# Designing a minibinder against a bacterial NlpC/P60 protein

The starting design was a helical minibinder of 92 residues, set against a patch of loops and a short helix on a bacterial NlpC/P60 domain-containing protein. All structures described here were computed, so every effect on binding is a prediction rather than a measurement.

Target: MVTEALRLQGQPYRYGGETPEEGFDCSGLVQYVYARHGVRLPRDTQSMAQQLPEVSTGQRQPGDLLFFNTEGKPFSHVGLYIGEDSFVHAPRNGRQVMRSSLAQPYWLTRLVGVRRPR

Starting binder: RSRLERLKARLSELYALQKAGAVKNLSAELQARHRRMVDVIGDQLYIGGQDEDQRARFRALGFTAEEIDSPDFERRIEERLEEMLRIVAAAQ

The predicted pose of the binder on its target:
Amino acid sequence: MVTEALRLQGQPYRYGGETPEEGFDCSGLVQYVYARHGVRLPRDTQSMAQQLPEVSTGQRQPGDLLFFNTEGKPFSHVGLYIGEDSFVHAPRNGRQVMRSSLAQPYWLTRLVGVRRPR
Amino acid sequence: RSRLERLKARLSELYALQKAGAVKNLSAELQARHRRMVDVIGDQLYIGGQDEDQRARFRALGFTAEEIDSPDFERRIEERLEEMLRIVAAAQ
């Protein structure tokens, strides 16, 4: 999962995007990566947060999903944790699939949950 | 450095001052202004996009619709971040 997510860096953001050919939105990216490993995720971030098993933020492991409150909206963004406080995600509009860090206060202050599919 | 990188650096300076307790020296009104500015500008720099909700958040910071739609919007954001940095520095 981590290797696949890292390989997808540079793919364009696309609202509603679910594949490398069309691009990704945040939930489409993590859904695609997990589907390649035989795990079906809900399509949107709120459904993922509601349905997937919770993990405490201190016990996160590579492959876990990180959920953020962005733009004042709850559980509005998701990324795939790759270890070492880093995650891969598709931030909205004008962005690409990219790596970001929880060492950045912007992301750390907005982290609201961790989920472990399967 | 690109303007986006400079804006992120300015924002990071404000986060660092907050962590160091320097923002607590401001009036309650200025502390609230700092929080709102960091939140709204942070979302602009790290997520991007300007839907109607995000535009309303900038309007609440005192940006006009003309400023938000201007090609120099990022320069005006930088001016506001630098102004807040000066305000915090002056309160030390």

Binder helix 2 made most of the contacts. Its D43 formed a salt bridge with target R110, hydrogen-bonded to Y106 and the E71 backbone, and lay against both residues. Binder Y46 rested on target Y106 and W107, and I47 on T70, H77 and W107. The backbones of binder D39 and L45 hydrogen-bonded to target R110 and R95, respectively.

From helix 1, binder Y15 lay against target P105 and Y106 and hydrogen-bonded to R110. Beyond helix 2, binder D51 paired with target K73 and R92 but sat near the like-charged E71, while D53 paired with K73 and R57 leaned on E71.

Each variant was made from the best design so far, the incumbent, and compared with it. All mutated positions belong to the binder.

## Around the target's E71 loop

The first variant combined D to E at position 39, in helix 2, with R to N at position 57, in helix 3. It was predicted to impair binding. The backbone hydrogen bond to target R110 disappeared, leaving E39 only grazing E71, G72 and R110, and the shorter N57 no longer reached E71. New contacts from binder Y46 to target Q104 and from I47 to P91 evidently did not compensate.

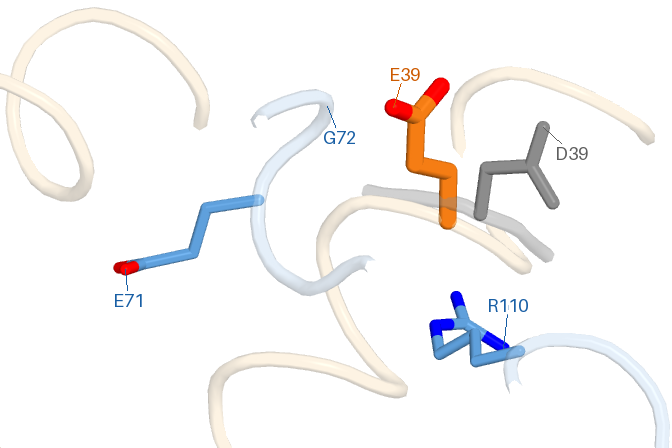
D to E at position 39 beside target E71, G72 and R110, with the old side chain gray, the new one orange and target residues blue. These views use one predicted model apiece and draw its polar contacts as dashes; a bond that most other predictions lack is treated as absent in the text.

R to L at position 33, in helix 2, and D to N at position 53, in helix 3, left predicted binding essentially unchanged. Position 33 made no lasting target contact with either side chain. The neutral N53 gave up the salt bridge to target K73 and hydrogen-bonded to the E71 backbone, perhaps an even trade. The starting design remained the incumbent.

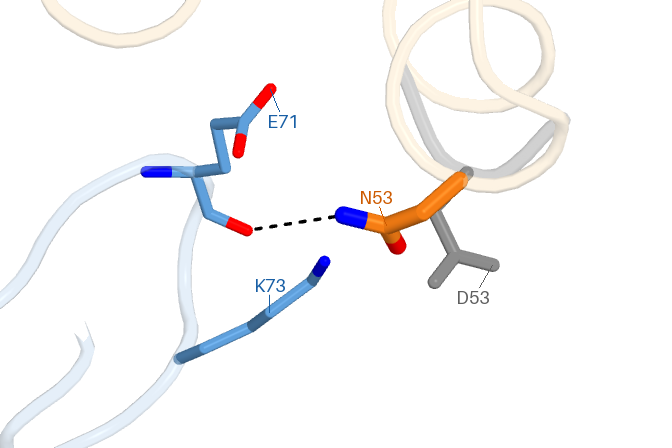
D to N at position 53, with target E71 and K73.

K to F at position 8, in helix 1, together with G to Y at position 48, just after helix 2, was predicted to destabilize the complex severely. No reliable binding arrangement emerged. K8 had been off the interface, whereas G48 skirted target E71, R92 and R95. A tyrosine there may have lacked room, or disturbed a turn that needed glycine's flexibility.

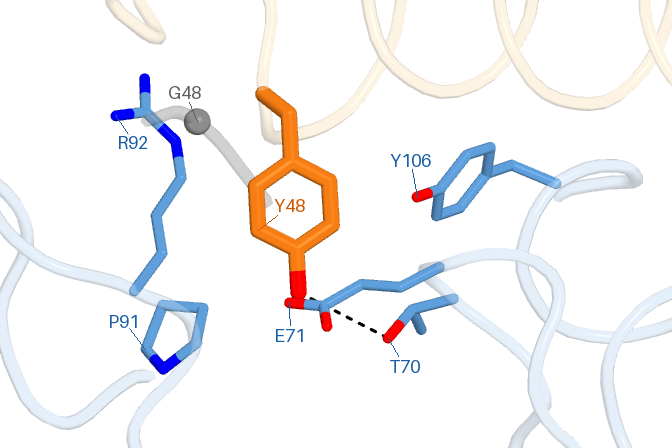
G to Y at position 48, with target T70, E71, P91, R92 and Y106.

## The end of helix 2 and the pocket by target W107

Changing S to N at position 12, in helix 1, and I to M at position 47, at the end of helix 2, was predicted to improve binding. N12 reached target P105, where serine had made no steady contact. M47 kept the contacts with target T70, H77 and W107 and added P91, suggesting that a flexible, unbranched hydrophobic chain filled this pocket more fully. Binder Y46 also gained a hydrogen bond to target Q104, and D51 no longer sat close to E71. The credit could not be divided between the mutations, and both passed into the new incumbent.

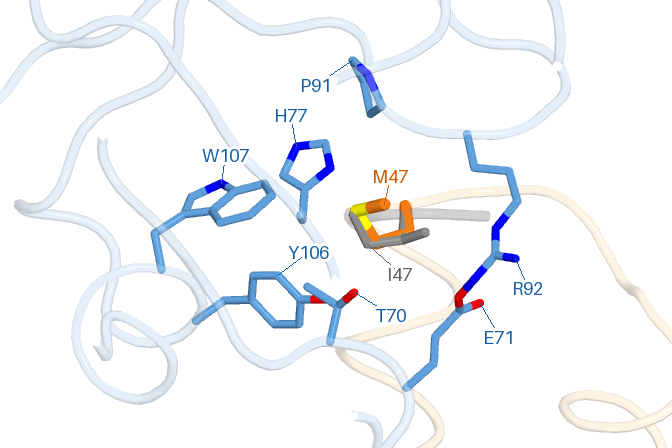
I to M at position 47, with target T70, E71, H77, P91, R92, Y106 and W107.

The next variant carried Y to M at position 46, G to D at position 48 and G to L at position 49. Predicted binding fell sharply, and the binder could not be placed with confidence. Methionine offered neither the ring that had rested on target Y106 and W107 nor a hydroxyl for Q104. Replacing both loop glycines may also have crowded target R92, N93 and R95.

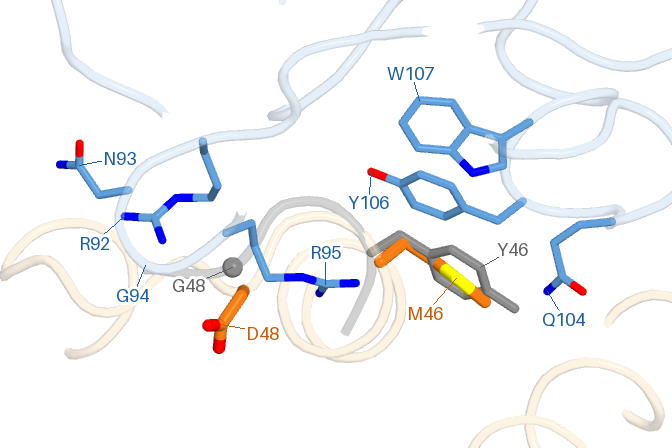
Y to M at position 46 and G to D at position 48, with target R92, N93, G94, R95, Q104, Y106 and W107.

G to L at position 42, in helix 2, with M to H at position 47 was predicted to impair binding greatly. The model gave no dependable complex. G42 had just brushed target Y106, so leucine may have held the helix away, while a rigid, polar histidine probably suited the pocket less well than methionine.

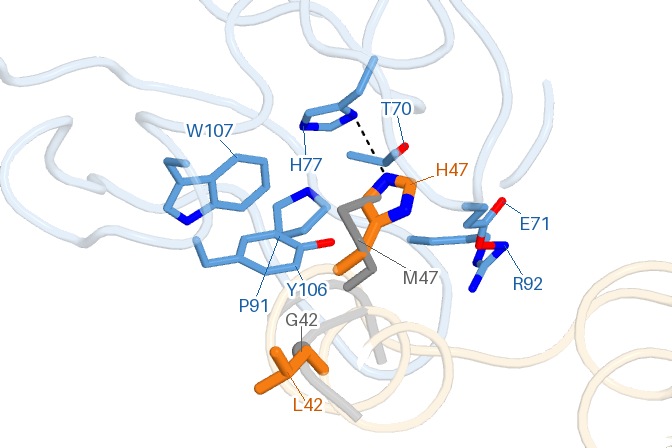
M to H at position 47 and G to L at position 42, with target T70, E71, H77, P91, R92, Y106 and W107.

For L to E at position 45, in helix 2, and D to H at position 51, in the following loop, the prediction was a strongly destabilized complex. Its geometry was left uncertain. Histidine removed the negative charge that had paired with target R92. L45 had bonded to target R95 through its backbone, which glutamate also has, so any harm there may have come from replacing a hydrophobic side chain that supported the binder's fold.

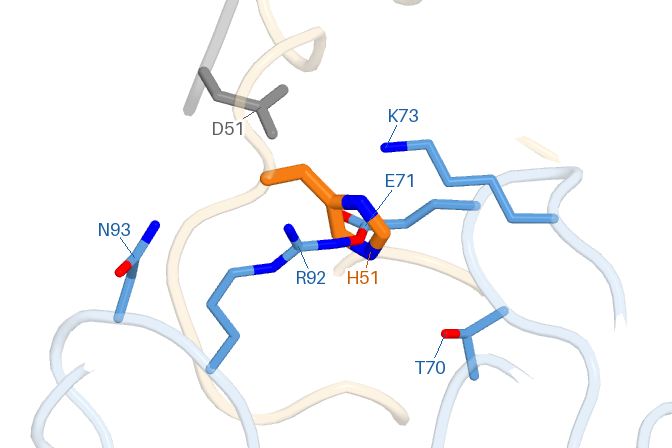
D to H at position 51, laid onto the earlier design's pose, with target T70, E71, K73, R92 and N93.

## Helix 2 along target Y106 and R110

V to L at position 38, in helix 2, and L to A at position 85, in helix 5, were together predicted to stabilize the complex. V38 had only skimmed target R110, whereas L38 hydrogen-bonded to it through the backbone. Leucine favors helices more than valine does and may have settled this segment. Position 85 stayed clear of the target, though an effect through the fold remained possible. This variant became the incumbent.

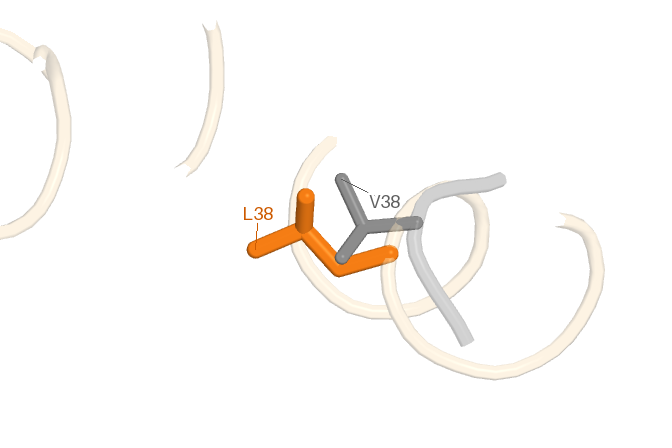
V to L at position 38, with no target residue close enough to be drawn.

Y to R at position 15, L to F at position 38 and D to L at position 43 were predicted to weaken binding drastically. No convincing docked structure remained. All three positions had bonded to target R110. Arginine at 15 would bring a like charge toward it and remove the ring lying on target P105 and Y106, while leucine at 43 could supply neither the salt bridge nor the side-chain hydrogen bonds.

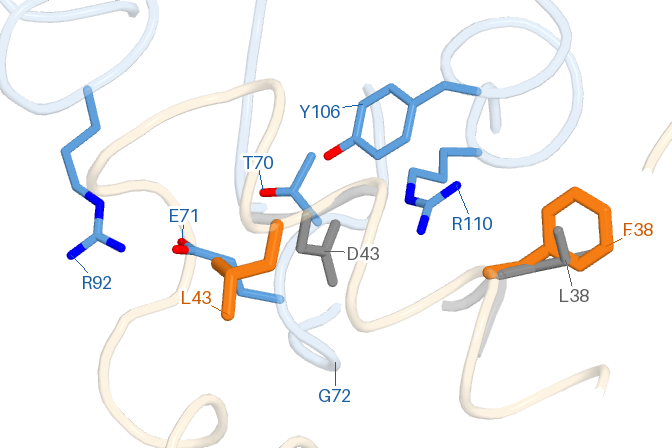
D to L at position 43 and L to F at position 38, laid onto the earlier design's pose, with target T70, E71, G72, R92, Y106 and R110.

Pairing G to I at position 42 with M to D at position 47 gave a large predicted loss of binding. The binder's placement was unreliable. Isoleucine added branched bulk near target Y106 and R110, and aspartate put a short, charged group where methionine had packed. Burying such a charge is costly, although either mutation could have been responsible.

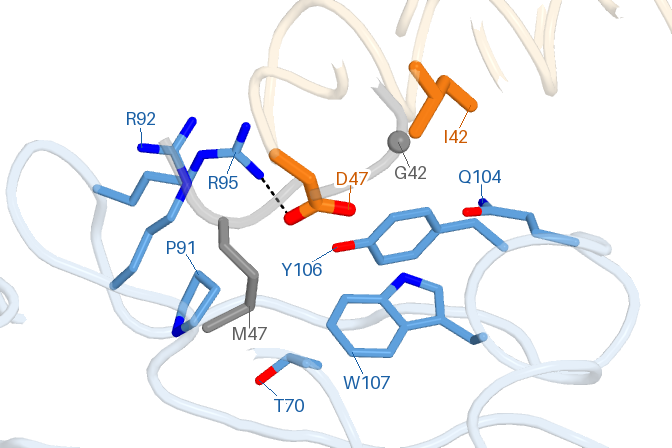
M to D at position 47 and G to I at position 42, with target T70, P91, R92, R95, Q104, Y106 and W107.

L to M at position 4, in helix 1, and M to K at position 47 were predicted to destabilize the complex. Position 4 lost only a glancing contact with target R95. K47 lay along target T70, P91 and R92 and hydrogen-bonded to the P91 backbone, but it left H77 and W107, probably because its charged tip sought a polar partner. Binder Y15 gained target T109, while the bond from D39 to R110 and the salt bridge from D53 to K73 were lost.

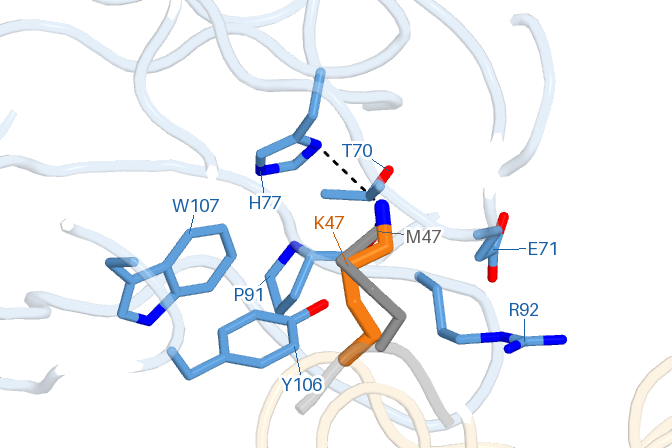
M to K at position 47, with target T70, E71, H77, P91, R92, Y106 and W107.

With D to N at position 43 and M to P at position 47, binding was predicted to be far poorer. The chains found no well-defined fit. Asparagine removed the charge facing target R110, and proline, which is short and lacks a backbone NH, could both underfill the pocket and distort the end of helix 2.

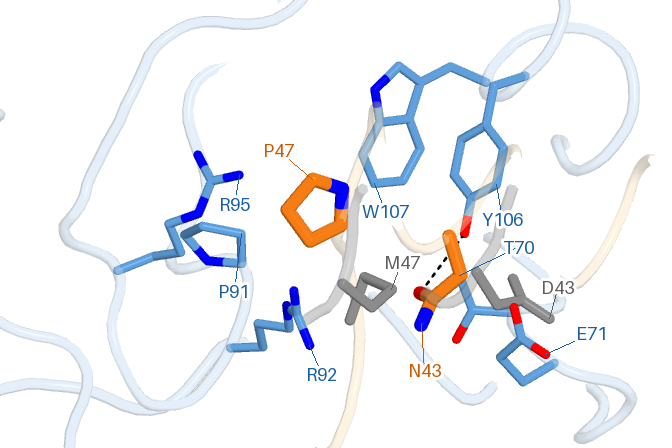
M to P at position 47 and D to N at position 43, with target T70, E71, P91, R92, R95, Y106 and W107.

Another variant joined L to E at position 38, M to F at position 47 and G to A at position 48. It was predicted to impair binding severely and yielded no trustworthy pose. Phenylalanine was hydrophobic but perhaps too broad and stiff for the pocket. In the incumbent, the backbones of G48 and L38 bonded to target R92 and R110, and the substitutions may have shifted either one.

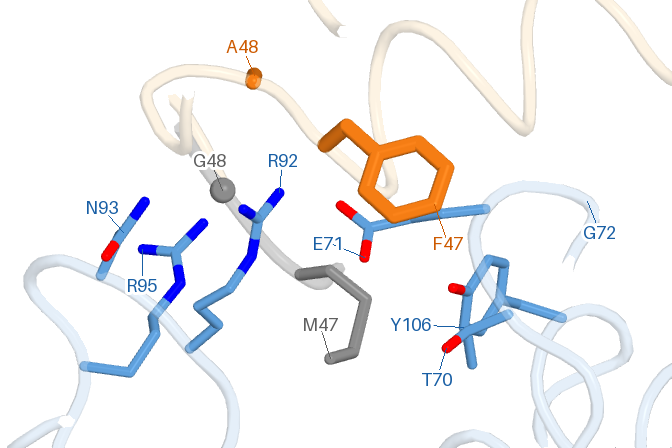
M to F at position 47 and G to A at position 48, laid onto the earlier design's pose, with target T70, E71, G72, R92, N93, R95 and Y106.

## The binder's outer positions and its contact face

R to Q at position 3, in helix 1, and A to P at position 28, in helix 2, made no appreciable difference to predicted binding. Neither position held a target contact before or after. Binder Y15 picked up target T109 without evident benefit, and the incumbent stayed.

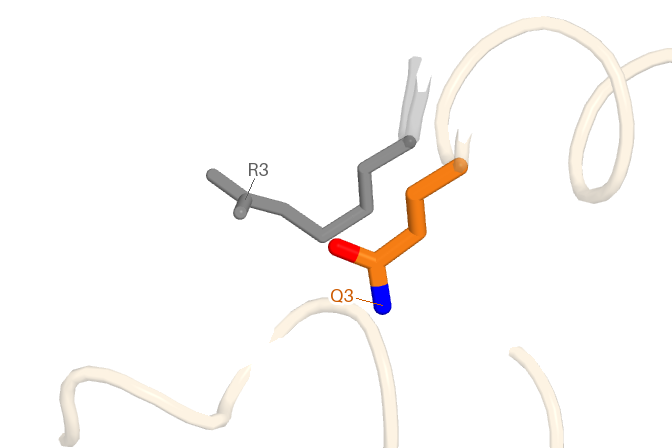
R to Q at position 3, with no target residue near enough to be shown.

The combination of L to M at position 4, D to L at position 43 and M to V at position 47 was predicted to destabilize the complex markedly. V47 touched target T70, P91, R92, Y106 and W107, though no longer H77, and M4 was off the interface. L43 merely rested on target T70, without aspartate's bonds to E71, Y106 and R110. Binder D39 and D53 also lost their bonds to target R110 and K73, while Y15 gained T109. Added packing apparently could not replace the polar network.

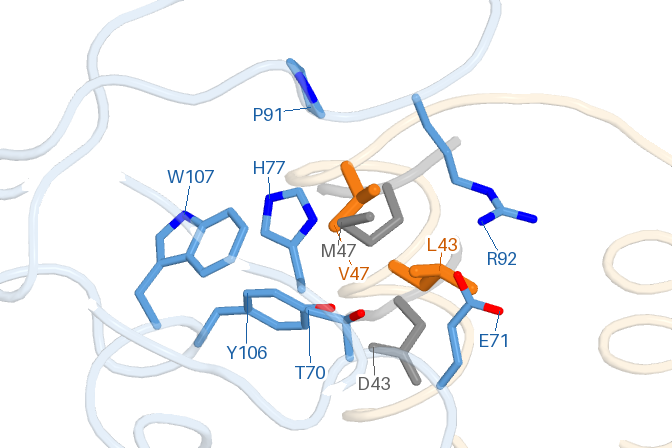
M to V at position 47 and D to L at position 43, with target T70, E71, H77, P91, R92, Y106 and W107.

A to L at position 22, in a loop, R to L at position 33, in helix 2, and R to A at position 59, in helix 3, were predicted to improve binding. None of these positions made steady contact with the target. The backbone of binder Q44 gained a hydrogen bond to target R95, D39 held R110 by a salt bridge in place of its backbone bond, and D53 lost K73. These shifts did not clearly explain the gain, which may have been indirect. All three mutations entered the incumbent.

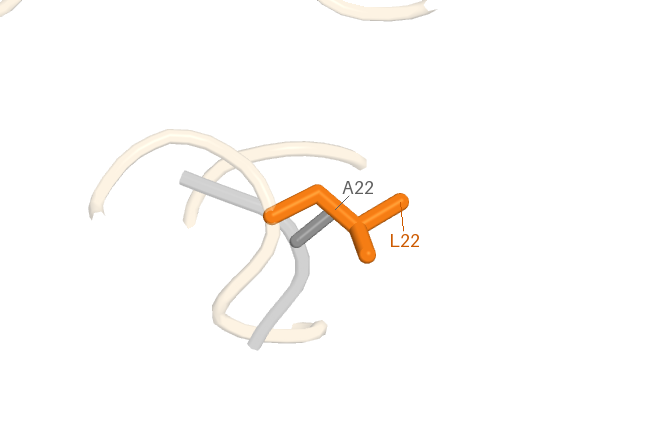
A to L at position 22, with no target residue within drawing range.

Mutating D to G at position 39, G to Y at position 42 and Y to R at position 46 was predicted to cost a great deal of binding. No credible complex formed in the model. The variant removed a salt bridge to target R110, put a large ring in the close approach to Y106, and replaced the aromatic partner of Y106 and W107 with a flexible cation.

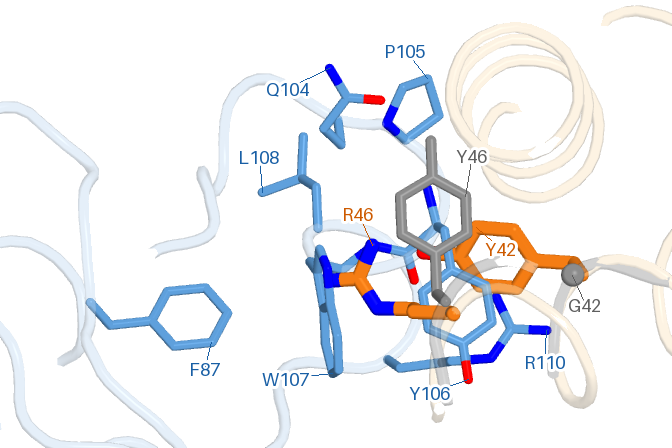
Y to R at position 46 and G to Y at position 42, laid onto the earlier design's pose, with target F87, Q104, P105, Y106, W107, L108 and R110.

L to V at position 38, L to R at position 45 and Y to H at position 46 were predicted to leave the complex much less stable. Its arrangement could not be established. L38 had by then only a light contact with target R110. Arginine at 45 may have repelled target R95, and the smaller histidine was unlikely to cover Y106 and W107 while still reaching Q104.

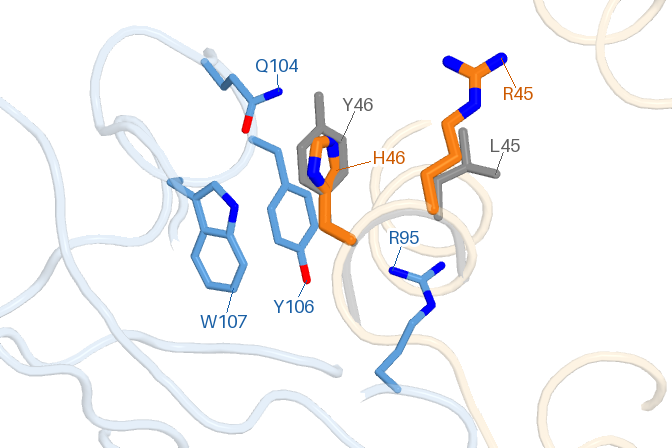
Y to H at position 46 and L to R at position 45, with target R95, Q104, Y106 and W107.

D to Q at position 39, D to N at position 43 and R to I at position 57 were predicted to impair binding heavily. Both salt bridges to target R110 vanished. Q39 only grazed target G72 and R110, while N43 kept the hydrogen bond to Y106 and switched from the E71 backbone to that of T70. Position 57 lost a faint contact with target E71, and binder M47 gained Y106. Since the amides could still hydrogen-bond, the missing negative charge was the likeliest cause.

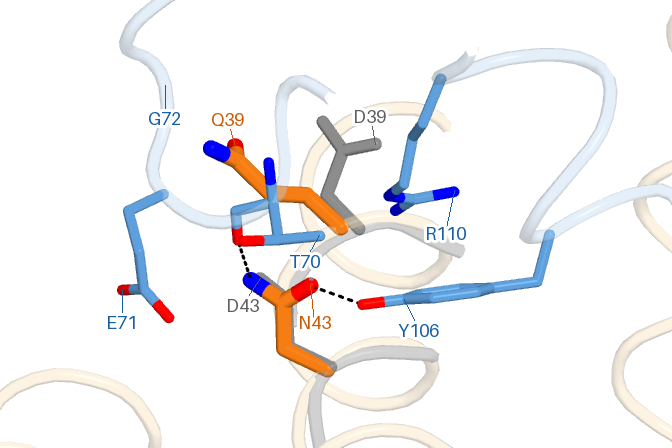
D to N at position 43 and D to Q at position 39, with target T70, E71, G72, Y106 and R110.

## What the target asks of a binder

The best design overall carried N12, L22, L33, L38, M47, A59 and A85. It was predicted to bind far better than the starting design, with a confidently modeled interface.

Final binder: RSRLERLKARLNELYALQKAGLVKNLSAELQALHRRMLDVIGDQLYMGGQDEDQRARFAALGFTAEEIDSPDFERRIEERLEEMARIVAAAQ

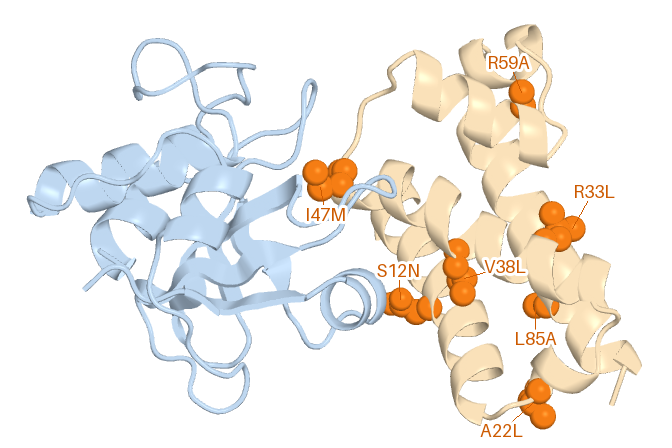
The whole final complex, with the target pale blue, the binder pale orange and side chains that differ from the start as orange spheres.

Because mutations came in groups, the preferences at single positions are inferences. The predictions favor aspartates at binder positions 39 and 43 facing target R110, with D43 also bonding to Y106 and the E71 backbone. They favor tyrosine at 46 against target Q104, Y106 and W107, and a flexible hydrophobic methionine at 47 among T70, H77, P91, R92 and W107. On helix 1, they favor Y15 against target P105, Y106, T109 and R110, beside a small polar N12 that reaches Q104 and P105.

The backbone at binder positions 44, 45 and 47 hydrogen-bonded to target R95 or R92, and the predictions favor keeping this stretch close, with leucine at 45 and glycine at 42 and 48. They argue against adding bulk at those glycines, neutralizing the aspartates, replacing either tyrosine, or putting a charge, a ring or proline at position 47.